# Designing an antibody around a strand lysine

A lysine projects from a short strand of the target, a bacterial dinitrogenase iron-molybdenum cofactor biosynthesis domain-containing protein, with a helix and its trailing loop close by. The binder is an antibody Fv. Every structure and outcome here is computed, and none comes from an experiment.

Target: MKIAIPIAGGTLCQHFGHCEQFALLDVDEAGGRVGAMSLHIPPPHEPGVLPKWLAELGVGLVIAGGMGQRAQAIFSEHGVKVVVGAQGGTPQEIAKAYLGGKLTTGPNACDH

Starting design: VH: EVQLVESGGGLVQPGGSLRLSCAASGFTFSKYIMVWVRQAPGKGLEWVAFIAAGGSKTYYADTMKGRFTISRDNSKNTLYLQMNSLRAEDTAVYYCTRDPWWDPKNNVWGQGTLVTVSS VL: DIQMTQSPSSLSASVGDRVTITCSASSSVMYVYWYQQKPGKSPKPWIYRASNLQSGVPSRFSGSGSGTDFTLTISSLQPEDFATYYCQHDSFHKWTFGQGTKVEIK

The predicted pose of the binder on its target:
Amino acid sequence: MKIAIPIAGGTLCQHFGHCEQFALLDVDEAGGRVGAMSLHIPPPHEPGVLPKWLAELGVGLVIAGGMGQRAQAIFSEHGVKVVVGAQGGTPQEIAKAYLGGKLTTGPNACDH
Amino acid sequence: EVQLVESGGGLVQPGGSLRLSCAASGFTFSKYIMVWVRQAPGKGLEWVAFIAAGGSKTYYADTMKGRFTISRDNSKNTLYLQMNSLRAEDTAVYYCTRDPWWDPKNNVWGQGTLVTVSS
Amino acid sequence: DIQMTQSPSSLSASVGDRVTITCSASSSVMYVYWYQQKPGKSPKPWIYRASNLQSGVPSRFSGSGSGTDFTLTISSLQPEDFATYYCQHDSFHKWTFGQGTKVEIK
Repeated sequence: MKIAIPIAGGTLCQHFGHCEQFALLDVDEAGGRVGAMSLHIPPPHEPGVLPKWLAELGVGLVIAGGMGQRAQAIFSEHGVKVVVGAQGGTPQEIAKAYLGGKLTTGPNACDH
Repeated sequence: EVQLVESGGGLVQPGGSLRLSCAASGFTFSKYIMVWVRQAPGKGLEWVAFIAAGGSKTYYADTMKGRFTISRDNSKNTLYLQMNSLRAEDTAVYYCTRDPWWDPKNNVWGQGTLVTVSS
Repeated sequence: DIQMTQSPSSLSASVGDRVTITCSASSSVMYVYWYQQKPGKSPKPWIYRASNLQSGVPSRFSGSGSGTDFTLTISSLQPEDFATYYCQHDSFHKWTFGQGTKVEIK
């Protein structure tokens, strides 16, 4: 199972659609472990492209600072779950905090 | 108001088949992951199946593998559970619900439909 | 897979008592949900993401915990709180319920 985290400059990108790369992290939820990380440059941004692309890479969960409801619904089309309101950090720190049940979240940064 | 209404339960003999329906209203059905949960008489809640909002991804509890098929028709706002090769241990009330993940404040369960498998 | 173990399986208490129900996960989890179910009725969403009350849930209910240990507390038990309570974890696409805790009023 993979967690995807949008990043810019090595840390969480606050806007899902404006990231430089996605960090994809292999995770073992039952063991509480963060495994290998790979960095992926997203395809050109077109409607629905990112959620489909991440789903095809085996992503089960996206953790983001902000994501609009339309994008969340497109993730639901592919059976991918979303956590919004993550406040910062490296992808490894965020994934580890999530698996440890300690990830703090604020308001959805992209909500209008 | 958000509503889920299950139907299609009834008495069926072992080895038989039954198709359950869950009619959705009051929300955009096609945006939500849907789930079936069952409860045998006097027992706890047991997850049965998961379907992505677009219908392309499905997952099943191991005990239902190969016998049950979850599906949906987004044009009719309806969720289905096809149950084949029914056994006495499948006797339960079957509930449909929305996955609460991205909209947990507005979660709702249907009233349930009883399936009785008995000779 | 992650297992959810509730304790106790049943309890009896008097009106006005403080009641605590525990739910333990086999490894750390981020989100735990609680449901109330009365006899002959469907489960009702009660507490989401460990500590947030669903709309219409009385303020005498609270949820707490993180990591592996989670609790549902009723500060002053009322006759209408007679029910079975379930905890649940959602592991991406798999749902796991606790065994349930039946609360009976003496």

Numbering runs sequentially along each chain. Antibody residues are marked heavy-chain or light-chain, and all others belong to the target. At the start, heavy-chain D99 and light-chain D90 form salt bridges with that lysine, K81. Each trial mutates the incumbent, the best design so far, and is compared with it.

## CDR-H2 and the light-chain loops

Trial 1. What happens when heavy-chain G54P joins light-chain S27G?

Prediction: The pair is expected to reduce affinity sharply, and no reliable pose emerges. Heavy-chain G54 shared a backbone hydrogen bond with E77, while light-chain S27 bonded to the backbone of A30. Proline lacks an amide hydrogen and glycine lacks a hydroxyl, so either could be responsible.

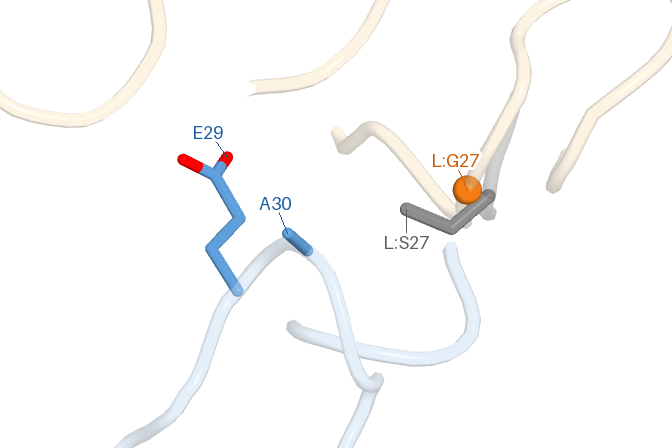
Light-chain S27G, overlaid on the incumbent's pose near E29 and A30, with the old side chain gray, the new one orange and target residues blue. Here and below, any dashes link polar atoms that lie close in one sampled model; only those that persist from model to model count as bonds in the text.

Trial 2. Does it matter which base CDR-H2 carries, as in heavy-chain K57R?

Prediction: Arginine is predicted to be advantageous and is carried forward. The lysine only grazed A55 and H78, whereas arginine hydrogen-bonds to the backbones of V59 and G79. Its broad guanidinium group can probably span carbonyls that lysine cannot.

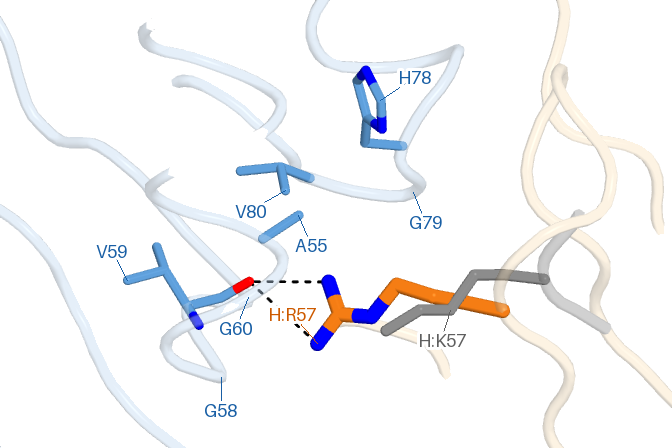
Heavy-chain K57R beside A55, V59, H78 and G79.

Trial 3. How does heavy-chain A53G fare with light-chain V29I/D90N/K94R?

Prediction: The set is expected to enhance affinity and becomes the incumbent. Heavy-chain G53 keeps the backbone bond to S76 and adds one to E77, perhaps because the loop fits closer without a methyl group. Light-chain N90 exchanges the K81 salt bridge for a hydrogen bond. Light-chain position 29 still skims G101, and light-chain position 94 has no lasting contact. No single mutation can take the credit.

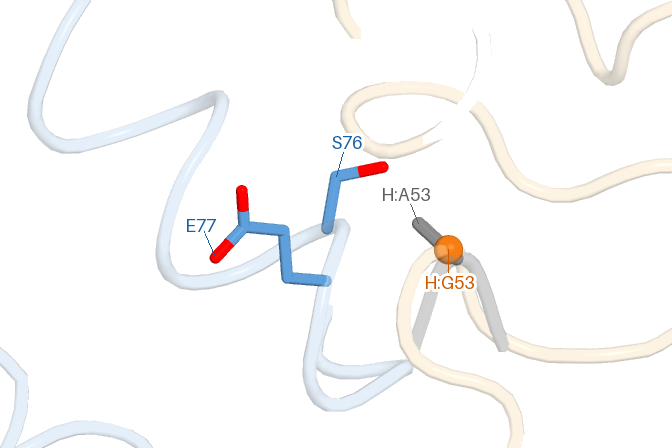
Heavy-chain A53G next to S76 and E77.

Trial 4. What about heavy-chain G54P with light-chain S28K?

Prediction: This is predicted to be very damaging. The proline rests against E77 and H78 but gives up glycine's backbone bond, and heavy-chain K31 loses its contacts with A73 and S76. The new lysine still meets G100, though it brings positive charge near the target's K102. Both changes plausibly hurt.

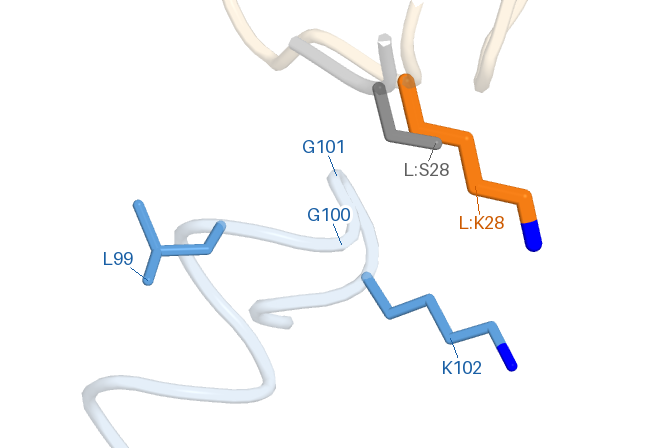
Light-chain S28K near G100 and K102.

## The strand and its flanking loops

Trial 5. Can an acid replace an aromatic ring in CDR-H3, through heavy-chain W101E?

Prediction: A large loss of affinity is expected, with no dependable pose. The tryptophan lay against L61 and K81 and hydrogen-bonded to the V82 backbone. Glutamate might seem a natural partner for K81, but it offers neither a broad nonpolar face nor the indole's hydrogen-bond donor, which probably explains the loss.

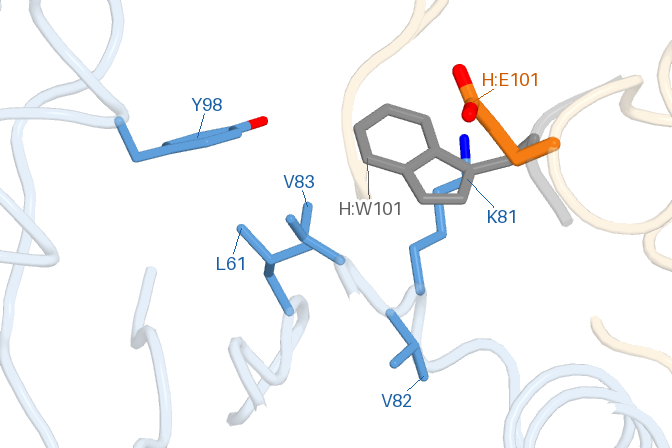
Heavy-chain W101E, overlaid on the incumbent's pose beside L61, K81 and V82.

Trial 6. What follows from heavy-chain R57P plus light-chain S91I?

Prediction: Together they are predicted to be strongly damaging. Arginine's bonds to the A55, V59 and G79 backbones vanish, leaving proline just brushing H78. The isoleucine leans on E29 and Y98 but lacks the serine's backbone bond to K81. Nonpolar contact seems a poor exchange for these polar links.

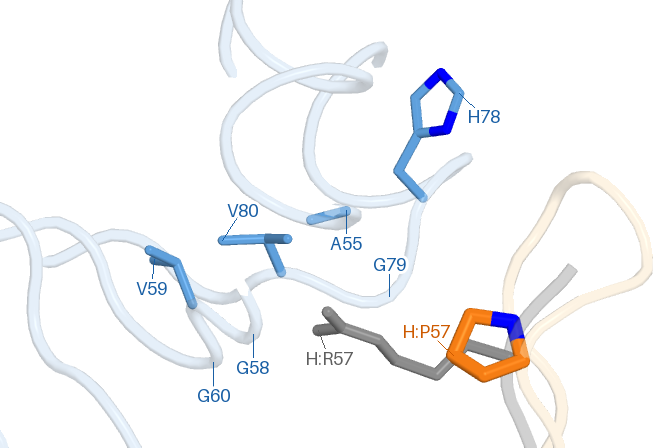
Heavy-chain R57P near A55, V59, H78 and G79.

Trial 7. How do the polar mutations heavy-chain S56D and light-chain S91N fare?

Prediction: They are expected to reduce affinity greatly, and the pose becomes uncertain. Heavy-chain S56 lay at the fringe of E77 and H78, where aspartate could meet charge repulsion. Light-chain S91 made a backbone bond to K81, which a larger side chain might disturb. The two effects cannot be separated.

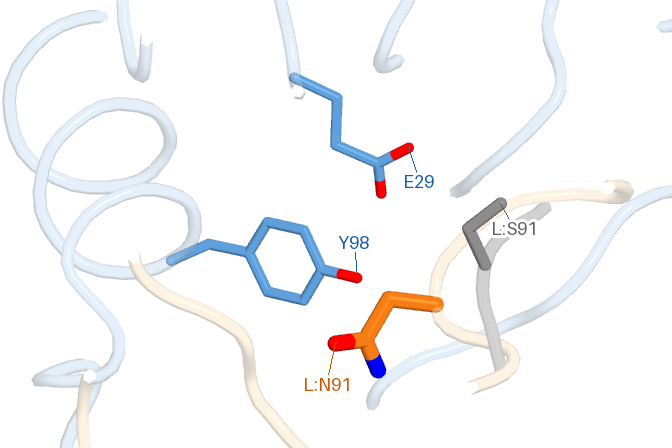
Light-chain S91N, overlaid on the incumbent's pose near E29 and Y98.

Trial 8. What does heavy-chain G54E do alongside light-chain S28V?

Prediction: The combination is predicted to be highly damaging and yields no trustworthy pose. The glycine was bonded to the E77 backbone, and the serine sat against G100. With proline also faring badly, heavy-chain position 54 may need glycine's small size or flexibility, although it is never mutated alone.

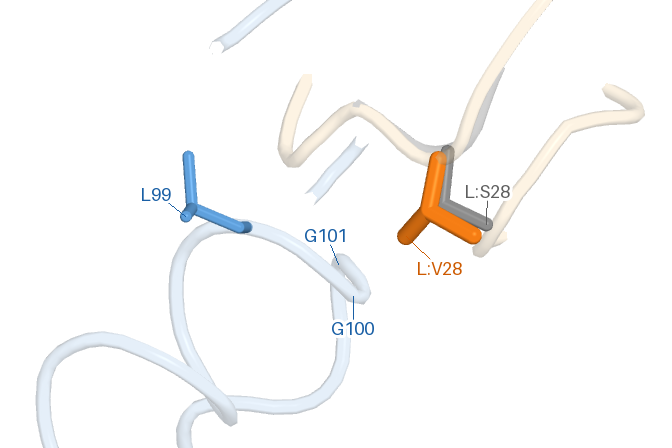
Light-chain S28V, overlaid on the incumbent's pose beside L99, G100 and G101.

## CDR-H1 and the light-chain surface

Trial 9. What comes of a charge reversal in heavy-chain K31D/Y59F?

Prediction: The pair is predicted to be advantageous and is kept. Heavy-chain D31 retains the A73 contact and the backbone bond to S76 but loses the salt bridge to E77, while heavy-chain I33 gains a backbone bond to S76. The phenylalanine drops tyrosine's faint contact with M1, and heavy-chain R57 lets go of A55. These shifts do not clearly explain the gain.

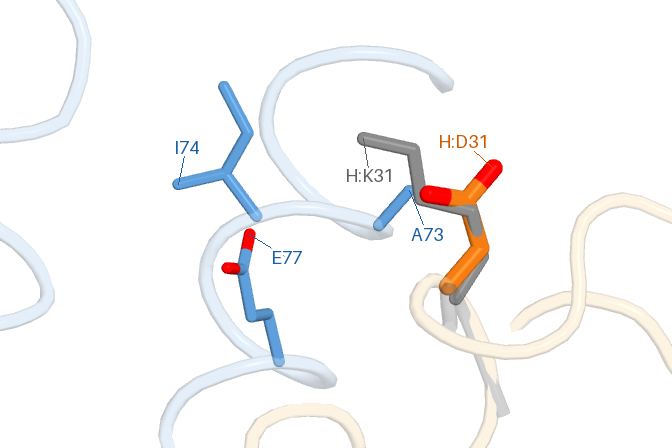
Heavy-chain K31D near A73, I74 and E77.

Trial 10. What if heavy-chain R57T is combined with light-chain F92R?

Prediction: Affinity is expected to fall steeply. Threonine seems too short to reach the V59 and G79 backbones. The phenylalanine nestled among M1, E29, G60, L61 and K81, whereas its replacement keeps only G60 and makes a backbone bond to K81. Light-chain N90 also loses its bond to K81.

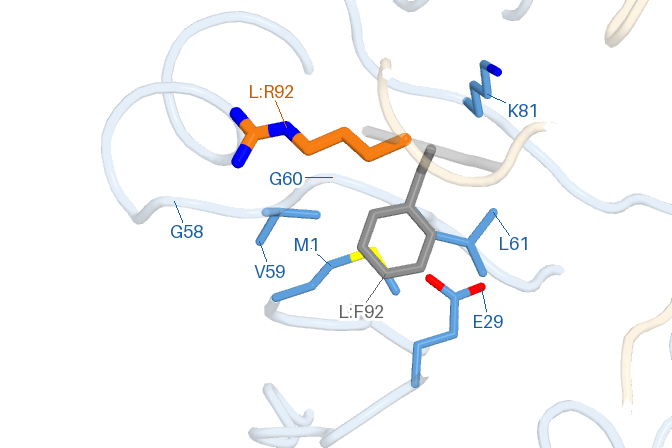
Light-chain F92R among M1, E29, G60, L61 and K81.

Trial 11. How does CDR-L1 respond to light-chain I29T/V32L?

Prediction: These mutations are expected to enhance affinity, giving a new incumbent. Neither new side chain holds a steady target contact, and the isoleucine only skimmed G101. Light-chain H93 settles against E29, while light-chain S27 loses its bond to A30. The contacts leave the gain unexplained, though a change in loop shape is possible.

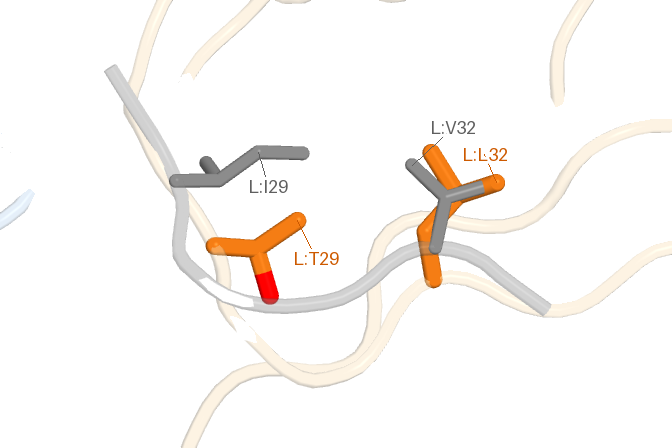
Light-chain I29T/V32L, with no target residue close enough to be drawn.

Trial 12. What is the effect of replacing tyrosines, with heavy-chain Y32L and light-chain Y31K?

Prediction: The change is predicted to be severely damaging. Heavy-chain position 32 only grazes S76 before and after. Light-chain Y31 covered V83, but lysine leaves it and merely brushes Y98. Losing that nonpolar contact is a plausible cause, although the heavy-chain ring might also support its own loop.

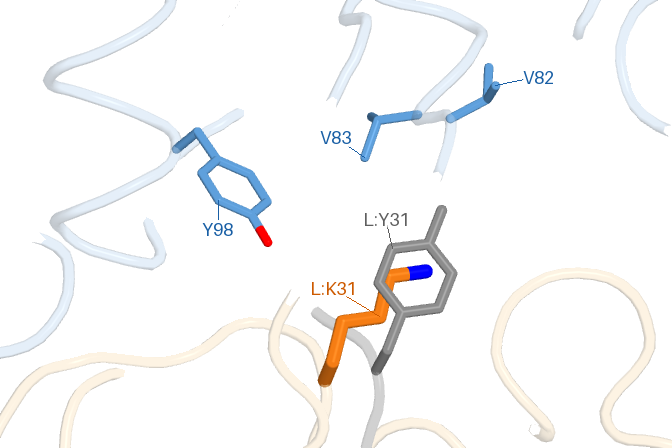
Light-chain Y31K near V82, V83 and Y98.

## CDR-L3 and the heavy-chain loops

Trial 13. How does heavy-chain D99E perform with light-chain F92N?

Prediction: A large reduction in affinity is expected. Glutamate preserves the K81 salt bridge, but asparagine holds only M1 and G60, giving up the ring's contacts with I3, E29, L61 and K81. The poorly filled nonpolar patch is the likelier cause, though the longer acid may contribute.

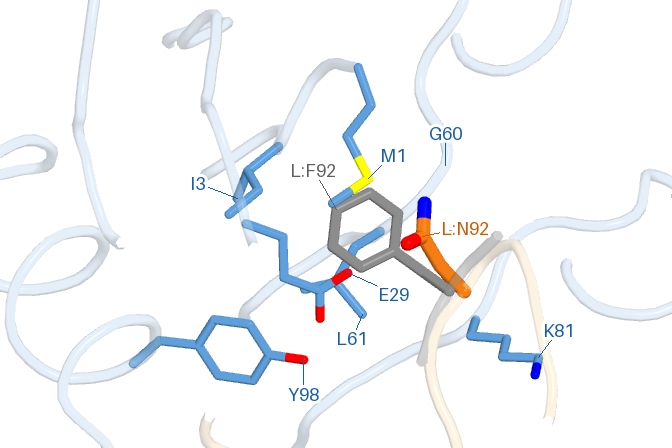
Light-chain F92N among M1, I3, E29, G60, L61 and K81.

Trial 14. What do the larger side chains of heavy-chain A52Y/S56L bring?

Prediction: They are predicted to be very damaging, and no convincing pose is found. The alanine sat against H78, with the serine at that residue's edge. Extra bulk may push CDR-H2 away from the backbone bonds it makes nearby.

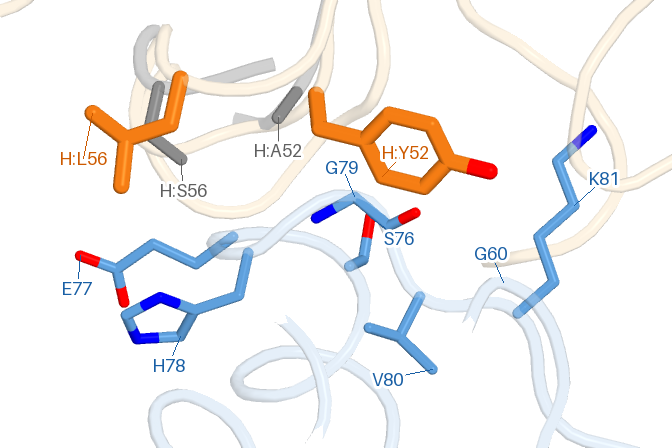
Heavy-chain A52Y/S56L, overlaid on the incumbent's pose near E77, H78 and G79.

Trial 15. What happens with heavy-chain S30Y and light-chain F92E?

Prediction: This pairing is expected to reduce affinity substantially. The tyrosine lies against E77 and hydrogen-bonds to it, where serine hardly reached. However, the glutamate abandons I3, L61 and K81 and places negative charge near E29. Arginine, asparagine and glutamate all shed the ring's contacts, suggesting that light-chain position 92 needs a large nonpolar group.

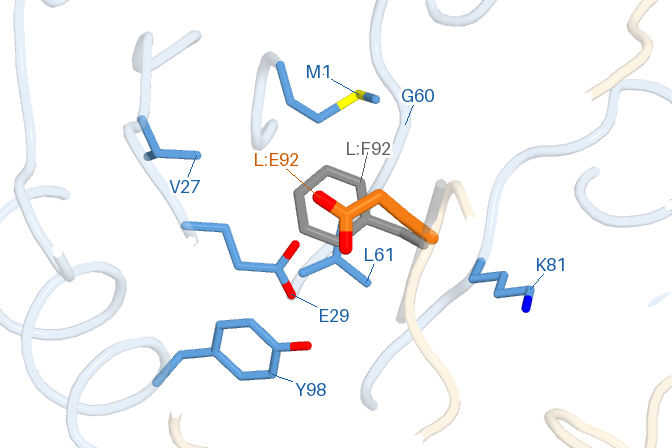
Light-chain F92E near M1, E29, L61 and K81.

Trial 16. What results from heavy-chain D99T with light-chain S28D?

Prediction: The mutations are predicted to be strongly damaging, leaving no reliable pose. Threonine cannot form aspartate's salt bridge with K81. Light-chain S28 touched G100 and bonded to its backbone, a role for which aspartate lacks the hydroxyl. Either loss could matter.

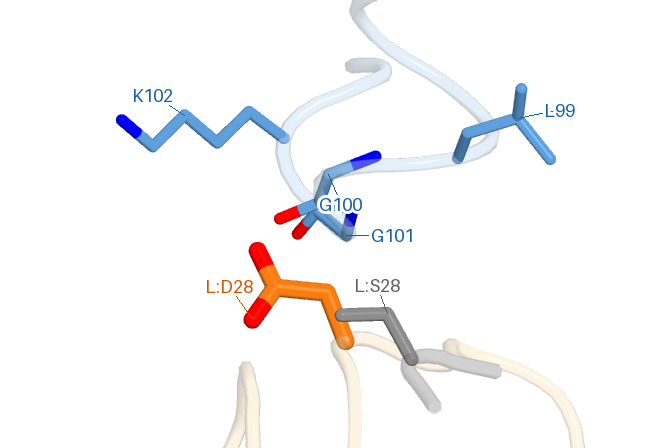
Light-chain S28D, overlaid on the incumbent's pose near G100 and K102.

## What the target wants

The best design comes from trial 11 and is predicted to bind far better than the start. It carries heavy-chain K31D/A53G/K57R/Y59F and light-chain V29T/V32L/D90N/K94R.

Final design: VH: EVQLVESGGGLVQPGGSLRLSCAASGFTFSDYIMVWVRQAPGKGLEWVAFIAGGGSRTFYADTMKGRFTISRDNSKNTLYLQMNSLRAEDTAVYYCTRDPWWDPKNNVWGQGTLVTVSS VL: DIQMTQSPSSLSASVGDRVTITCSASSSTMYLYWYQQKPGKSPKPWIYRASNLQSGVPSRFSGSGSGTDFTLTISSLQPEDFATYYCQHNSFHRWTFGQGTKVEIK

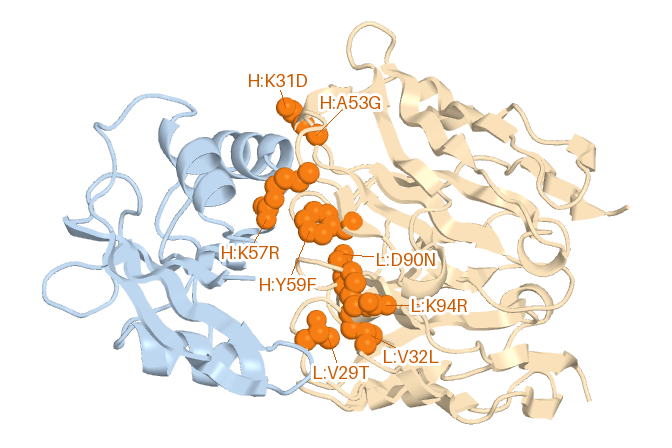
The whole final complex, with the target pale blue, the binder pale orange and side chains that differ from the start as orange spheres.

The predictions favor surrounding K81 with both polar and aromatic partners: an acid at heavy-chain 99, a hydrogen-bonding group at light-chain 90, tryptophan at heavy-chain 101 and phenylalanine at light-chain 92. Both rings also cover L61, while light-chain Y31 covers V83.

Along S76 to G79, they favor a compact CDR-H2, with alanine at heavy-chain 52, glycines at 53 and 54, and arginine at 57 reaching the target's backbone. Heavy-chain D31 pairs with R70 in the final model. Small hydroxyl side chains suit light-chain 28 and 91, facing G100 and E29.

The predictions argue against proline or bulk at the CDR-H2 tip, polar replacements for the interface rings, and like charges near E29 or K102. Only heavy-chain K57R and W101E are tested alone, so the other preferences are less certain.